# Fitting a nanobody to an Arm DNA-binding domain

A glutamate projects from a helix of our target, an Arm DNA-binding domain-containing protein from Cytophagales. The starting nanobody approaches it with both CDR1 and CDR2, while CDR3 and the framework reach toward nearby arginines and a methionine.

Target sequence: MASIDVLLYTSKVLKNGEHPIMVRLIKDRKPKYISVGMSCSKAMWDDKKNLPAKKHPLATEMIIKIERTKTDARRLLMQLEDEKASFTAEEFTKKLKNQVNV

Starting nanobody: EVKLVESGGGLVQPGGSLRLSCAASGSISDFIVMGWYRQTPGKQRDLVADIHRAGYTKYGDSVKGRFTISRDNTKNTVYLQMNSLKPEDTAVYYCYGESFGNDVYWGQGTQVTVSS

Predicted complex (target, then binder):
């Protein structure tokens, strides 16, 4: 089966100096990384919880959005697995964004 | 160990109402989201509704405007109020929850039958 978690992708540095927050999808033991459209500095990230630190000025809003995105991603993954559909990370991200906007 | 127990299913005429309950043996504050899926034989399970710990709700397209999900932390229970029921709502309804530890929990299911 597949699993979903969230991480700060420190291998990438964005124009503002921050790192993207990513949903990591592990399917068939292969990881795929999907941007959730948020970023955070390493200093403001809680590595133990994999969430923005409480001191982050937008922590509550960011944590709730991360939680909603993770839940929406898990829901979509269950749907696609029930359909036995194959998909790329790009296709998954596009579908996820469309479901969140609806 | 966390258990989710559904109740409130049954037989109802078209246009009728039912209220499903899902009680958690632990605290529902341990869940990021709780909600309901339904399944008919030979078909995929469908999201009916869920509710995030911050109060945000999501509904399946076929039930919007007819079903309402709510949570009551004092009773450790999530409710699904189902109004204007149609025969196509006939299914087994499963409570589910997603915890902070990324575990997913499912109830045993309760049958809802909408028939004349």
């Amino acid at each position: 089966m597949a699993s979903i978690d969230v991480l700060l992708y420190t291998s990438k540095v964005l124009k503002n100096g921050e790192h993207p927050i990513m949903v990591r999808l592990i399917k068939d033991r292969k990881p795929k990384y999907i941007s959730v459209g948020m970023s955070c500095s390493k200093a403001m990230w809680d590595d133990k919880k994999n969430l923005p630190a409480k001191k982050h000025p937008l922590a509550t809003e960011m944590i709730i959005k991360i939680e909603r995105t993770k839940t929406d991603a898990r829901r979509l993954l269950m749907q696609l697995e029930d359909e036995k559909a194959s998909f790329t990370a790009e296709e998954f991200t596009k579908k996820l964004k469309n479901q969140v906007n609806v | 160990e966390v258990k989710l127990v559904e109740s409130g299913g049954g037989l109802v005429q078209p246009g009728g109402s039912l209220r499903l309950s899902c009680a958690a043996s632990g605290s529902i504050s341990d869940f990021i989201v709780m909600g309901w899926y339904r399944q008919t034989p030979g078909k995929q399970r469908d999201l009916v509704a869920d509710i995030h710990r911050a109060g945000y709700t999501k509904y399946g397209d076929s039930v919007k405007g007819r079903f309402t999900i709510s949570r009551d932390n004092t009773k450790n229970t999530v409710y699904l109020q189902m109004n204007s029921l149609k025969p196509e709502d006939t299914a087994v309804y499963y409570c589910y929850g997603e915890s902070f530890g990324n575990d997913v929990y499912w109830g045993q299911g309760t049958q809802v039958t909408v028939s004349s």

All structures and binding effects here come from computational prediction, not from experiments. Residues are numbered sequentially along each chain, without an antibody scheme. Each mutant is compared with the baseline, the best design so far.

## Tyrosine 56 to histidine

The nanobody's Tyr56, in CDR2, rests against the target's Ile64 and Arg68. With histidine, predicted affinity rises, and this mutant becomes the baseline. His56 hydrogen-bonds to Arg68 through its backbone, and the binder's Asp50 gains a salt bridge to that arginine. The smaller ring may let these opposite charges meet.

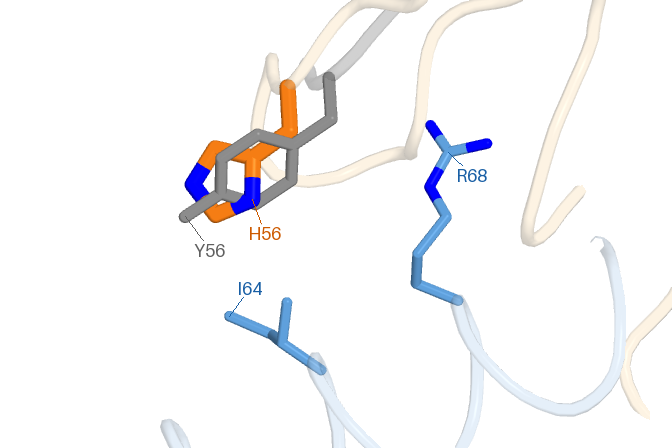
Tyrosine 56 (gray) to histidine (orange), with target residues Ile64 and Arg68 in blue. Only one of the repeated predictions is pictured each time, with dashes for its possible hydrogen bonds; the text follows the consensus of the predictions, so the two can differ.

## Histidine 52 to isoleucine

In this baseline, CDR2's His52 touches the target's Ile64 and hydrogen-bonds to Glu67, the projecting glutamate. Isoleucine increases predicted affinity greatly, and the change is kept. Ile52 gives up the hydrogen bond but nestles against Ile64, Glu67 and Arg68. Charged side chains have hydrocarbon stems, which probably suit a nonpolar partner here.

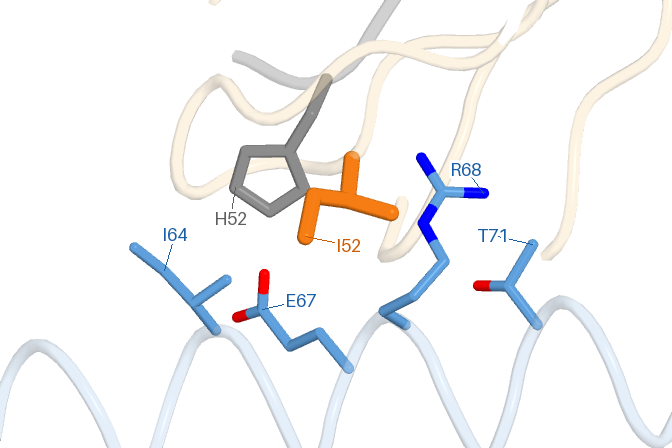
Histidine 52 to isoleucine, with target Ile64, Glu67, Arg68 and Thr71.

## Aspartate 50 to asparagine

Asp50 of CDR2 forms salt bridges with the target's Arg68 and Arg75, though it also lies near the like-charged Asp72. The asparagine mutant ranks far lower. It cannot be placed reliably on the target, so we can only infer that the negative charge matters.

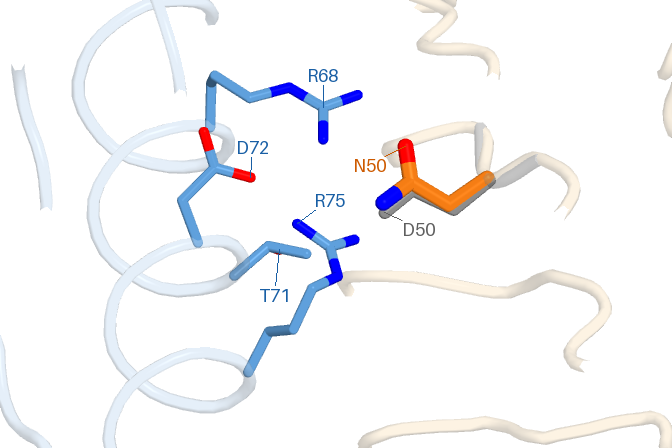
Aspartate 50 to asparagine, overlaid on the baseline pose, with target Arg68, Asp72 and Arg75.

## Isoleucine 32 to leucine

In CDR1, Ile32 leans on the target's Glu67 and Lys70. Leucine is predicted to be beneficial and joins the baseline. It touches the same residues, so the contacts alone do not explain the gain. Branching farther from the backbone may give a better fit.

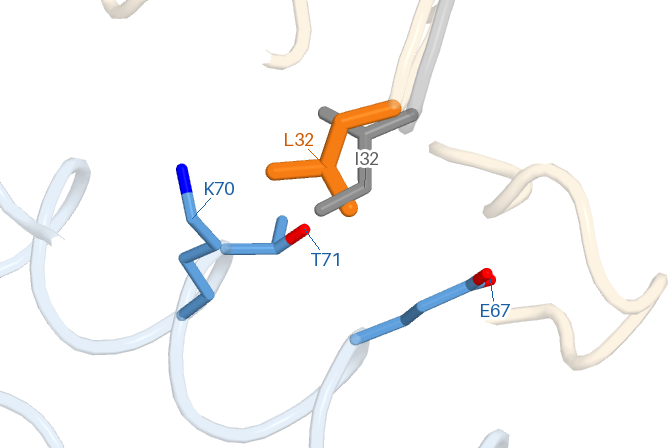
Isoleucine 32 to leucine, with target Glu67, Lys70 and Thr71.

## Alanine 54 to asparagine

CDR2's Ala54 sits against the target's Ile64, and its backbone hydrogen-bonds to Glu67. Predicted affinity falls with asparagine, so alanine stays. Asn54 only grazes the target's Thr60 and Ile64, and the nanobody shifts position. A larger, polar side chain seems ill suited to this nonpolar spot.

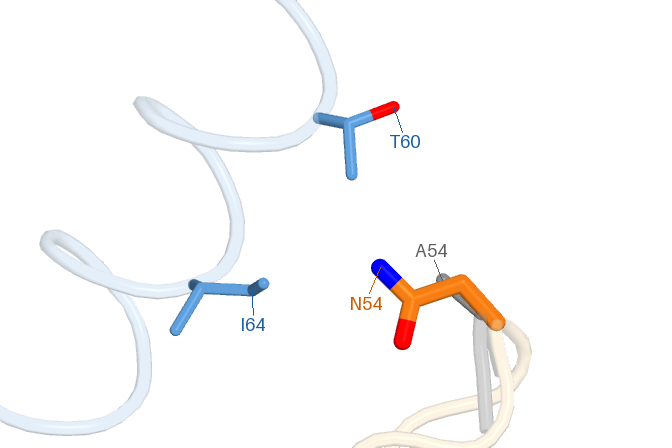
Alanine 54 to asparagine, with the baseline overlaid on the mutant's pose, near target Thr60 and Ile64.

## Leucine 32 to histidine

The binder's Leu32 contacts the target's Glu67 and Lys70. Histidine here is predicted to be strongly deleterious. It keeps both partners, but CDR2 loses Ile52's contact with target Arg68 and Arg53's backbone hydrogen bond to Glu67. The ring may unsettle the neighbouring loop.

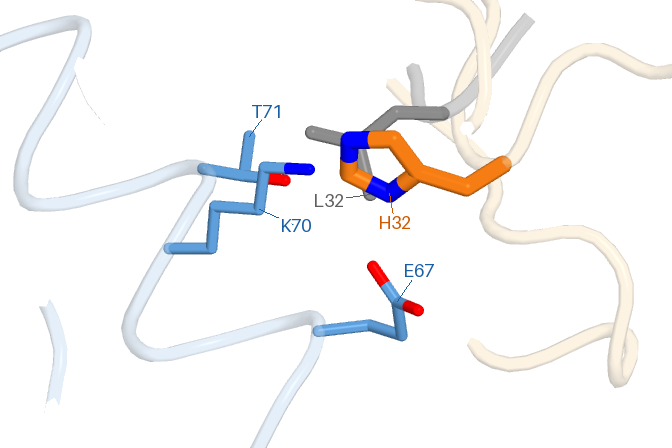
Leucine 32 to histidine, beside target Glu67, Lys70 and Thr71.

## Histidine 56 to tyrosine

The binder's His56 now touches the target's Ile64 and Arg68, hydrogen-bonding to the arginine through both backbone and side chain. When tyrosine is restored, predicted affinity falls sharply. The packing survives, but those hydrogen bonds vanish, along with the salt bridge from binder Asp50 to Arg68. Histidine probably helps hold that arginine in place.

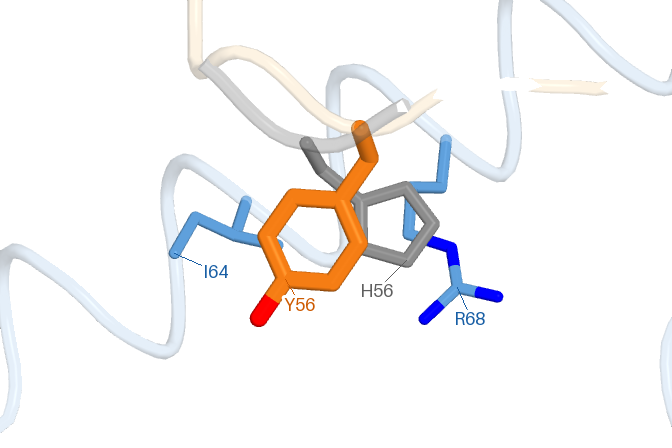
Histidine 56 to tyrosine, with target Ile64 and Arg68.

## Aspartate 50 to alanine

This change removes the binder carboxylate that pairs with the target's Arg68 and Arg75. Predicted affinity decreases steeply. As with asparagine, no dependable bound arrangement emerges. Since both neutral replacements fare badly despite their different sizes, the salt bridges likely outweigh any repulsion from target Asp72.

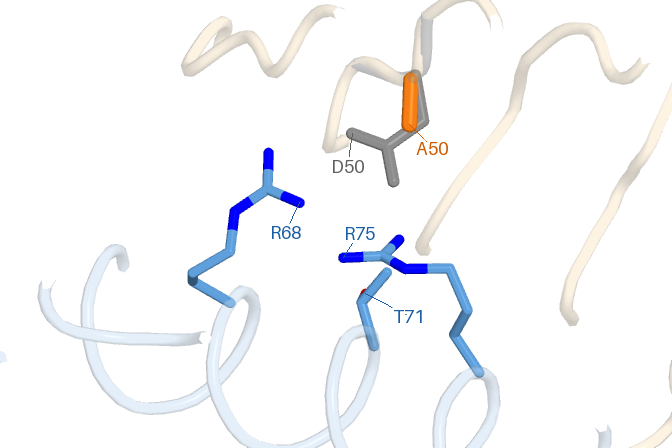
Aspartate 50 to alanine, overlaid on the baseline pose, with target Arg68, Thr71 and Arg75.

## Glutamate 98 to asparagine

Glu98, in CDR3, lies along the target's Arg74 and forms a salt bridge with it. The mutant ranks lower. Shorter and uncharged, Asn98 hardly reaches the arginine, which probably explains the loss. The binder's Asn102 also gives up a hydrogen bond to target Asp5.

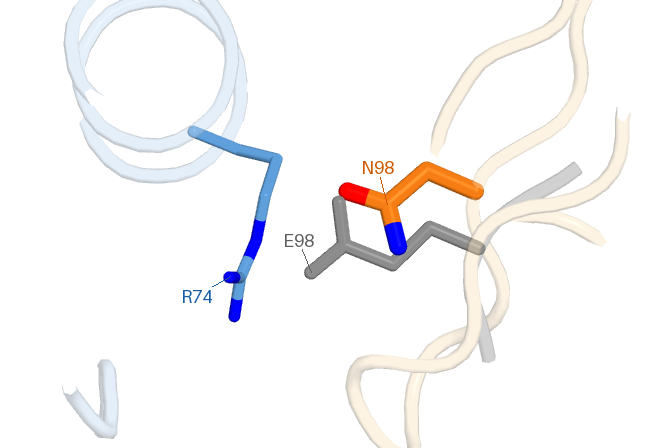
Glutamate 98 to asparagine, beside target Arg74.

## Isoleucine 52 to phenylalanine

The binder's Ile52 fits among the target's Ile64, Glu67 and Arg68. Phenylalanine brings a large decrease in predicted affinity. The modelled complex is too uncertain to read contacts from, but a rigid aromatic ring may be too bulky for this space.

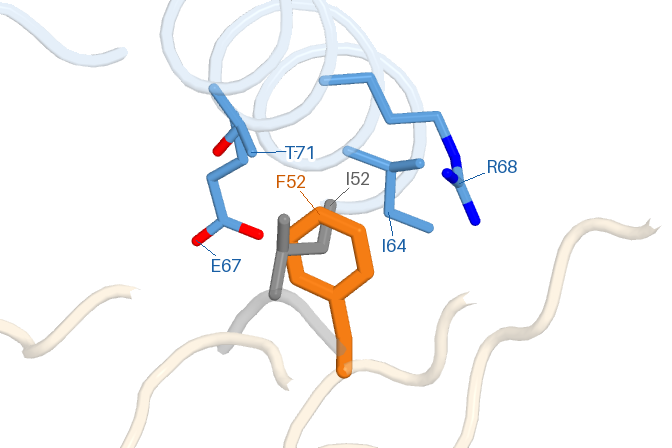
Isoleucine 52 to phenylalanine, with target Ile64, Glu67, Arg68 and Thr71.

## Asparagine 102 to isoleucine

CDR3's Asn102 reaches a target strand, touching Ser3 and Ile4. It hydrogen-bonds to the Ile4 backbone, to Asp5 and to Arg74 on the helix. Isoleucine ranks much lower. Only a glancing contact with Arg74 remains, presumably because a hydrocarbon side chain cannot replace the amide's hydrogen bonds.

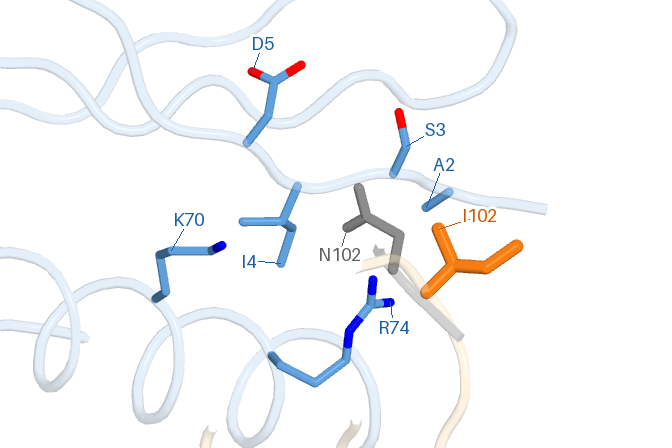
Asparagine 102 to isoleucine, with target Ser3, Ile4, Asp5 and Arg74.

## Leucine 32 to tryptophan

The largest side chain replaces the binder's Leu32 beside target Glu67 and Lys70. Predicted affinity falls a long way. Trp32 keeps those contacts and adds target Thr71, yet CDR2 loses the same holds on Arg68 and Glu67 as with histidine. The extra contact apparently cannot pay for that disturbance.

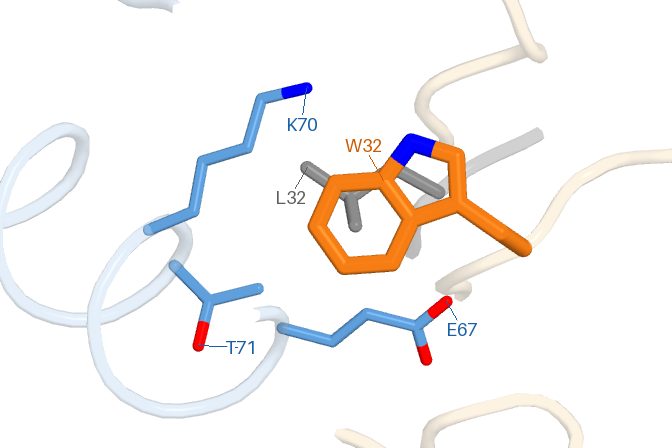
Leucine 32 to tryptophan, with target Glu67, Lys70 and Thr71.

## Leucine 32 to phenylalanine

Here a wholly nonpolar ring takes the place of binder Leu32 against target Glu67 and Lys70. The change is predicted to be highly deleterious. Phe32 touches both, but the same CDR2 losses recur. This points to shape, more than polarity, as the trouble with the rings.

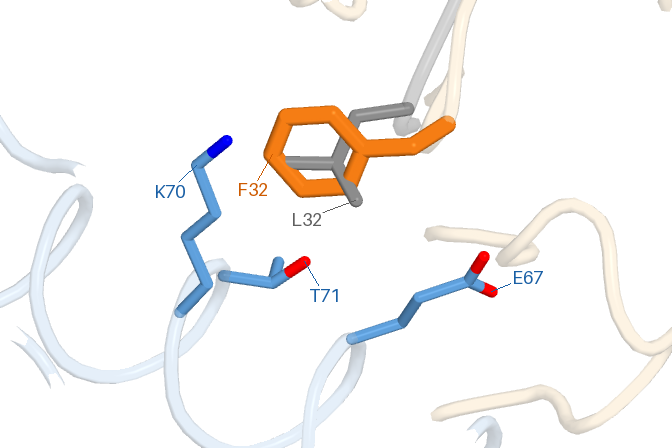
Leucine 32 to phenylalanine, near target Glu67, Lys70 and Thr71.

## Glutamate 98 to serine

The binder's Glu98, salt-bridged to target Arg74, gives way to a small hydroxyl side chain. Predicted affinity decreases. Ser98 still touches Arg74 and hydrogen-bonds to it, but that is probably a poor substitute for a charge pair. The bond from binder Asn102 to target Asp5 is again lost.

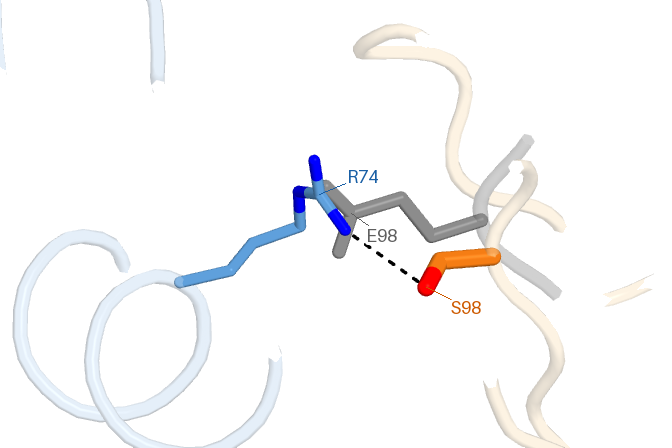
Glutamate 98 to serine, with target Arg74.

## Glutamate 98 to phenylalanine

An aromatic ring now replaces the binder's acidic partner for target Arg74. This mutant ranks below the baseline. Phe98 lies against the target's Lys70 and Arg74, while binder Asn102 loses its hydrogen bond to Arg74. All three replacements lack negative charge, the simplest explanation for their shared outcome.

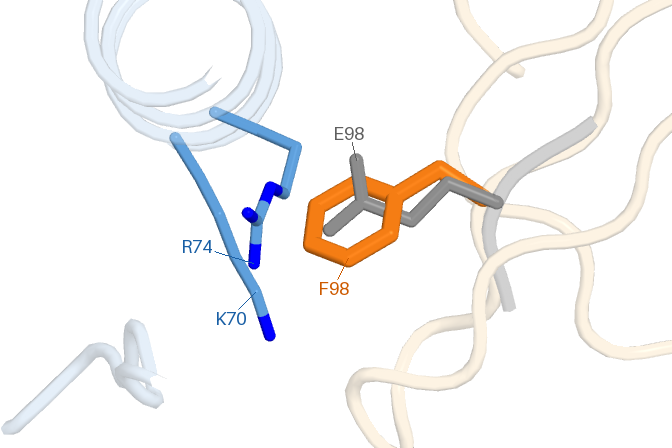
Glutamate 98 to phenylalanine, with target Lys70 and Arg74.

## Leucine 32 to methionine

Methionine offers a flexible, unbranched chain where binder Leu32 meets target Glu67 and Lys70. Predicted affinity falls, though less than with the rings. Met32 retains both contacts, but binder Arg53 loses its salt bridge to Glu67, and binder Asn102 its hydrogen bond to Arg74. Flexibility may soften an imperfect fit.

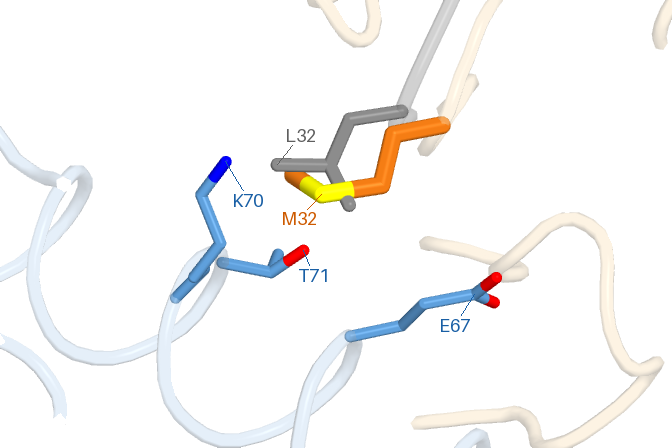
Leucine 32 to methionine, beside target Glu67, Lys70 and Thr71.

## Leucine 32 to valine

Valine shortens the binder side chain that spans target Glu67 and Lys70. The mutant ranks far lower. Val32 reaches only Glu67, and CDR2 again loses Ile52's contact with Arg68 and Arg53's backbone bond to Glu67. Too little bulk appears to be as disruptive as too much.

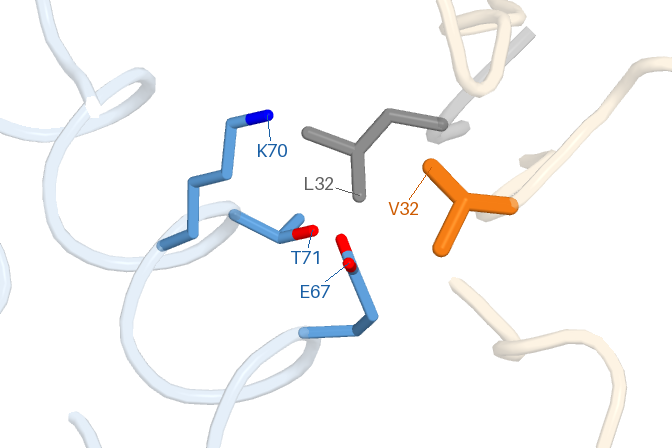
Leucine 32 to valine, with target Glu67, Lys70 and Thr71.

## What this target wants

The best design combines tyrosine 56 to histidine, histidine 52 to isoleucine and isoleucine 32 to leucine. It ranks far higher than the starting nanobody, and its interface is predicted with confidence.

Final nanobody: EVKLVESGGGLVQPGGSLRLSCAASGSISDFLVMGWYRQTPGKQRDLVADIIRAGHTKYGDSVKGRFTISRDNTKNTVYLQMNSLKPEDTAVYYCYGESFGNDVYWGQGTQVTVSS

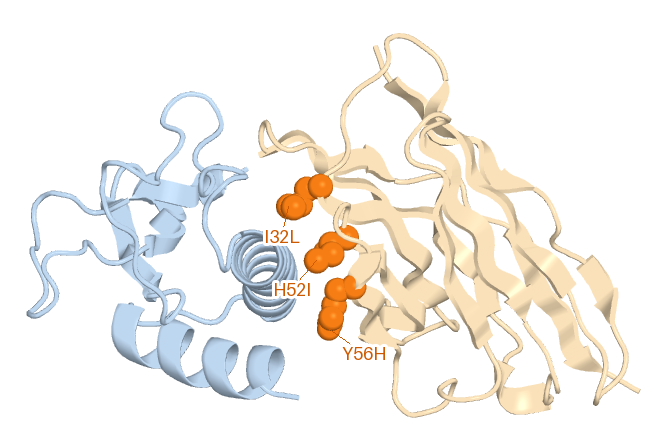
The final complex, with the target pale blue, the nanobody pale orange and the changed side chains as orange spheres.

The predictions favor acidic side chains opposite the target's arginines: binder Asp50 for Arg68 and Arg75, and binder Glu98 for Arg74. They also favor hydrogen-bonding partners, with His56 engaging target Arg68 and Asn102 linking the target's strand to its helix.

Around the target's Ile64, Glu67 and Lys70, the preference is for nonpolar side chains of the proper size and shape: leucine at binder position 32, isoleucine at 52 and alanine at 54. The predictions argue against neutralizing 50 or 98, putting rings at 32 or 52, shortening 32, placing a larger polar residue at 54, restoring tyrosine at 56, or trading the amide at 102 for a hydrocarbon.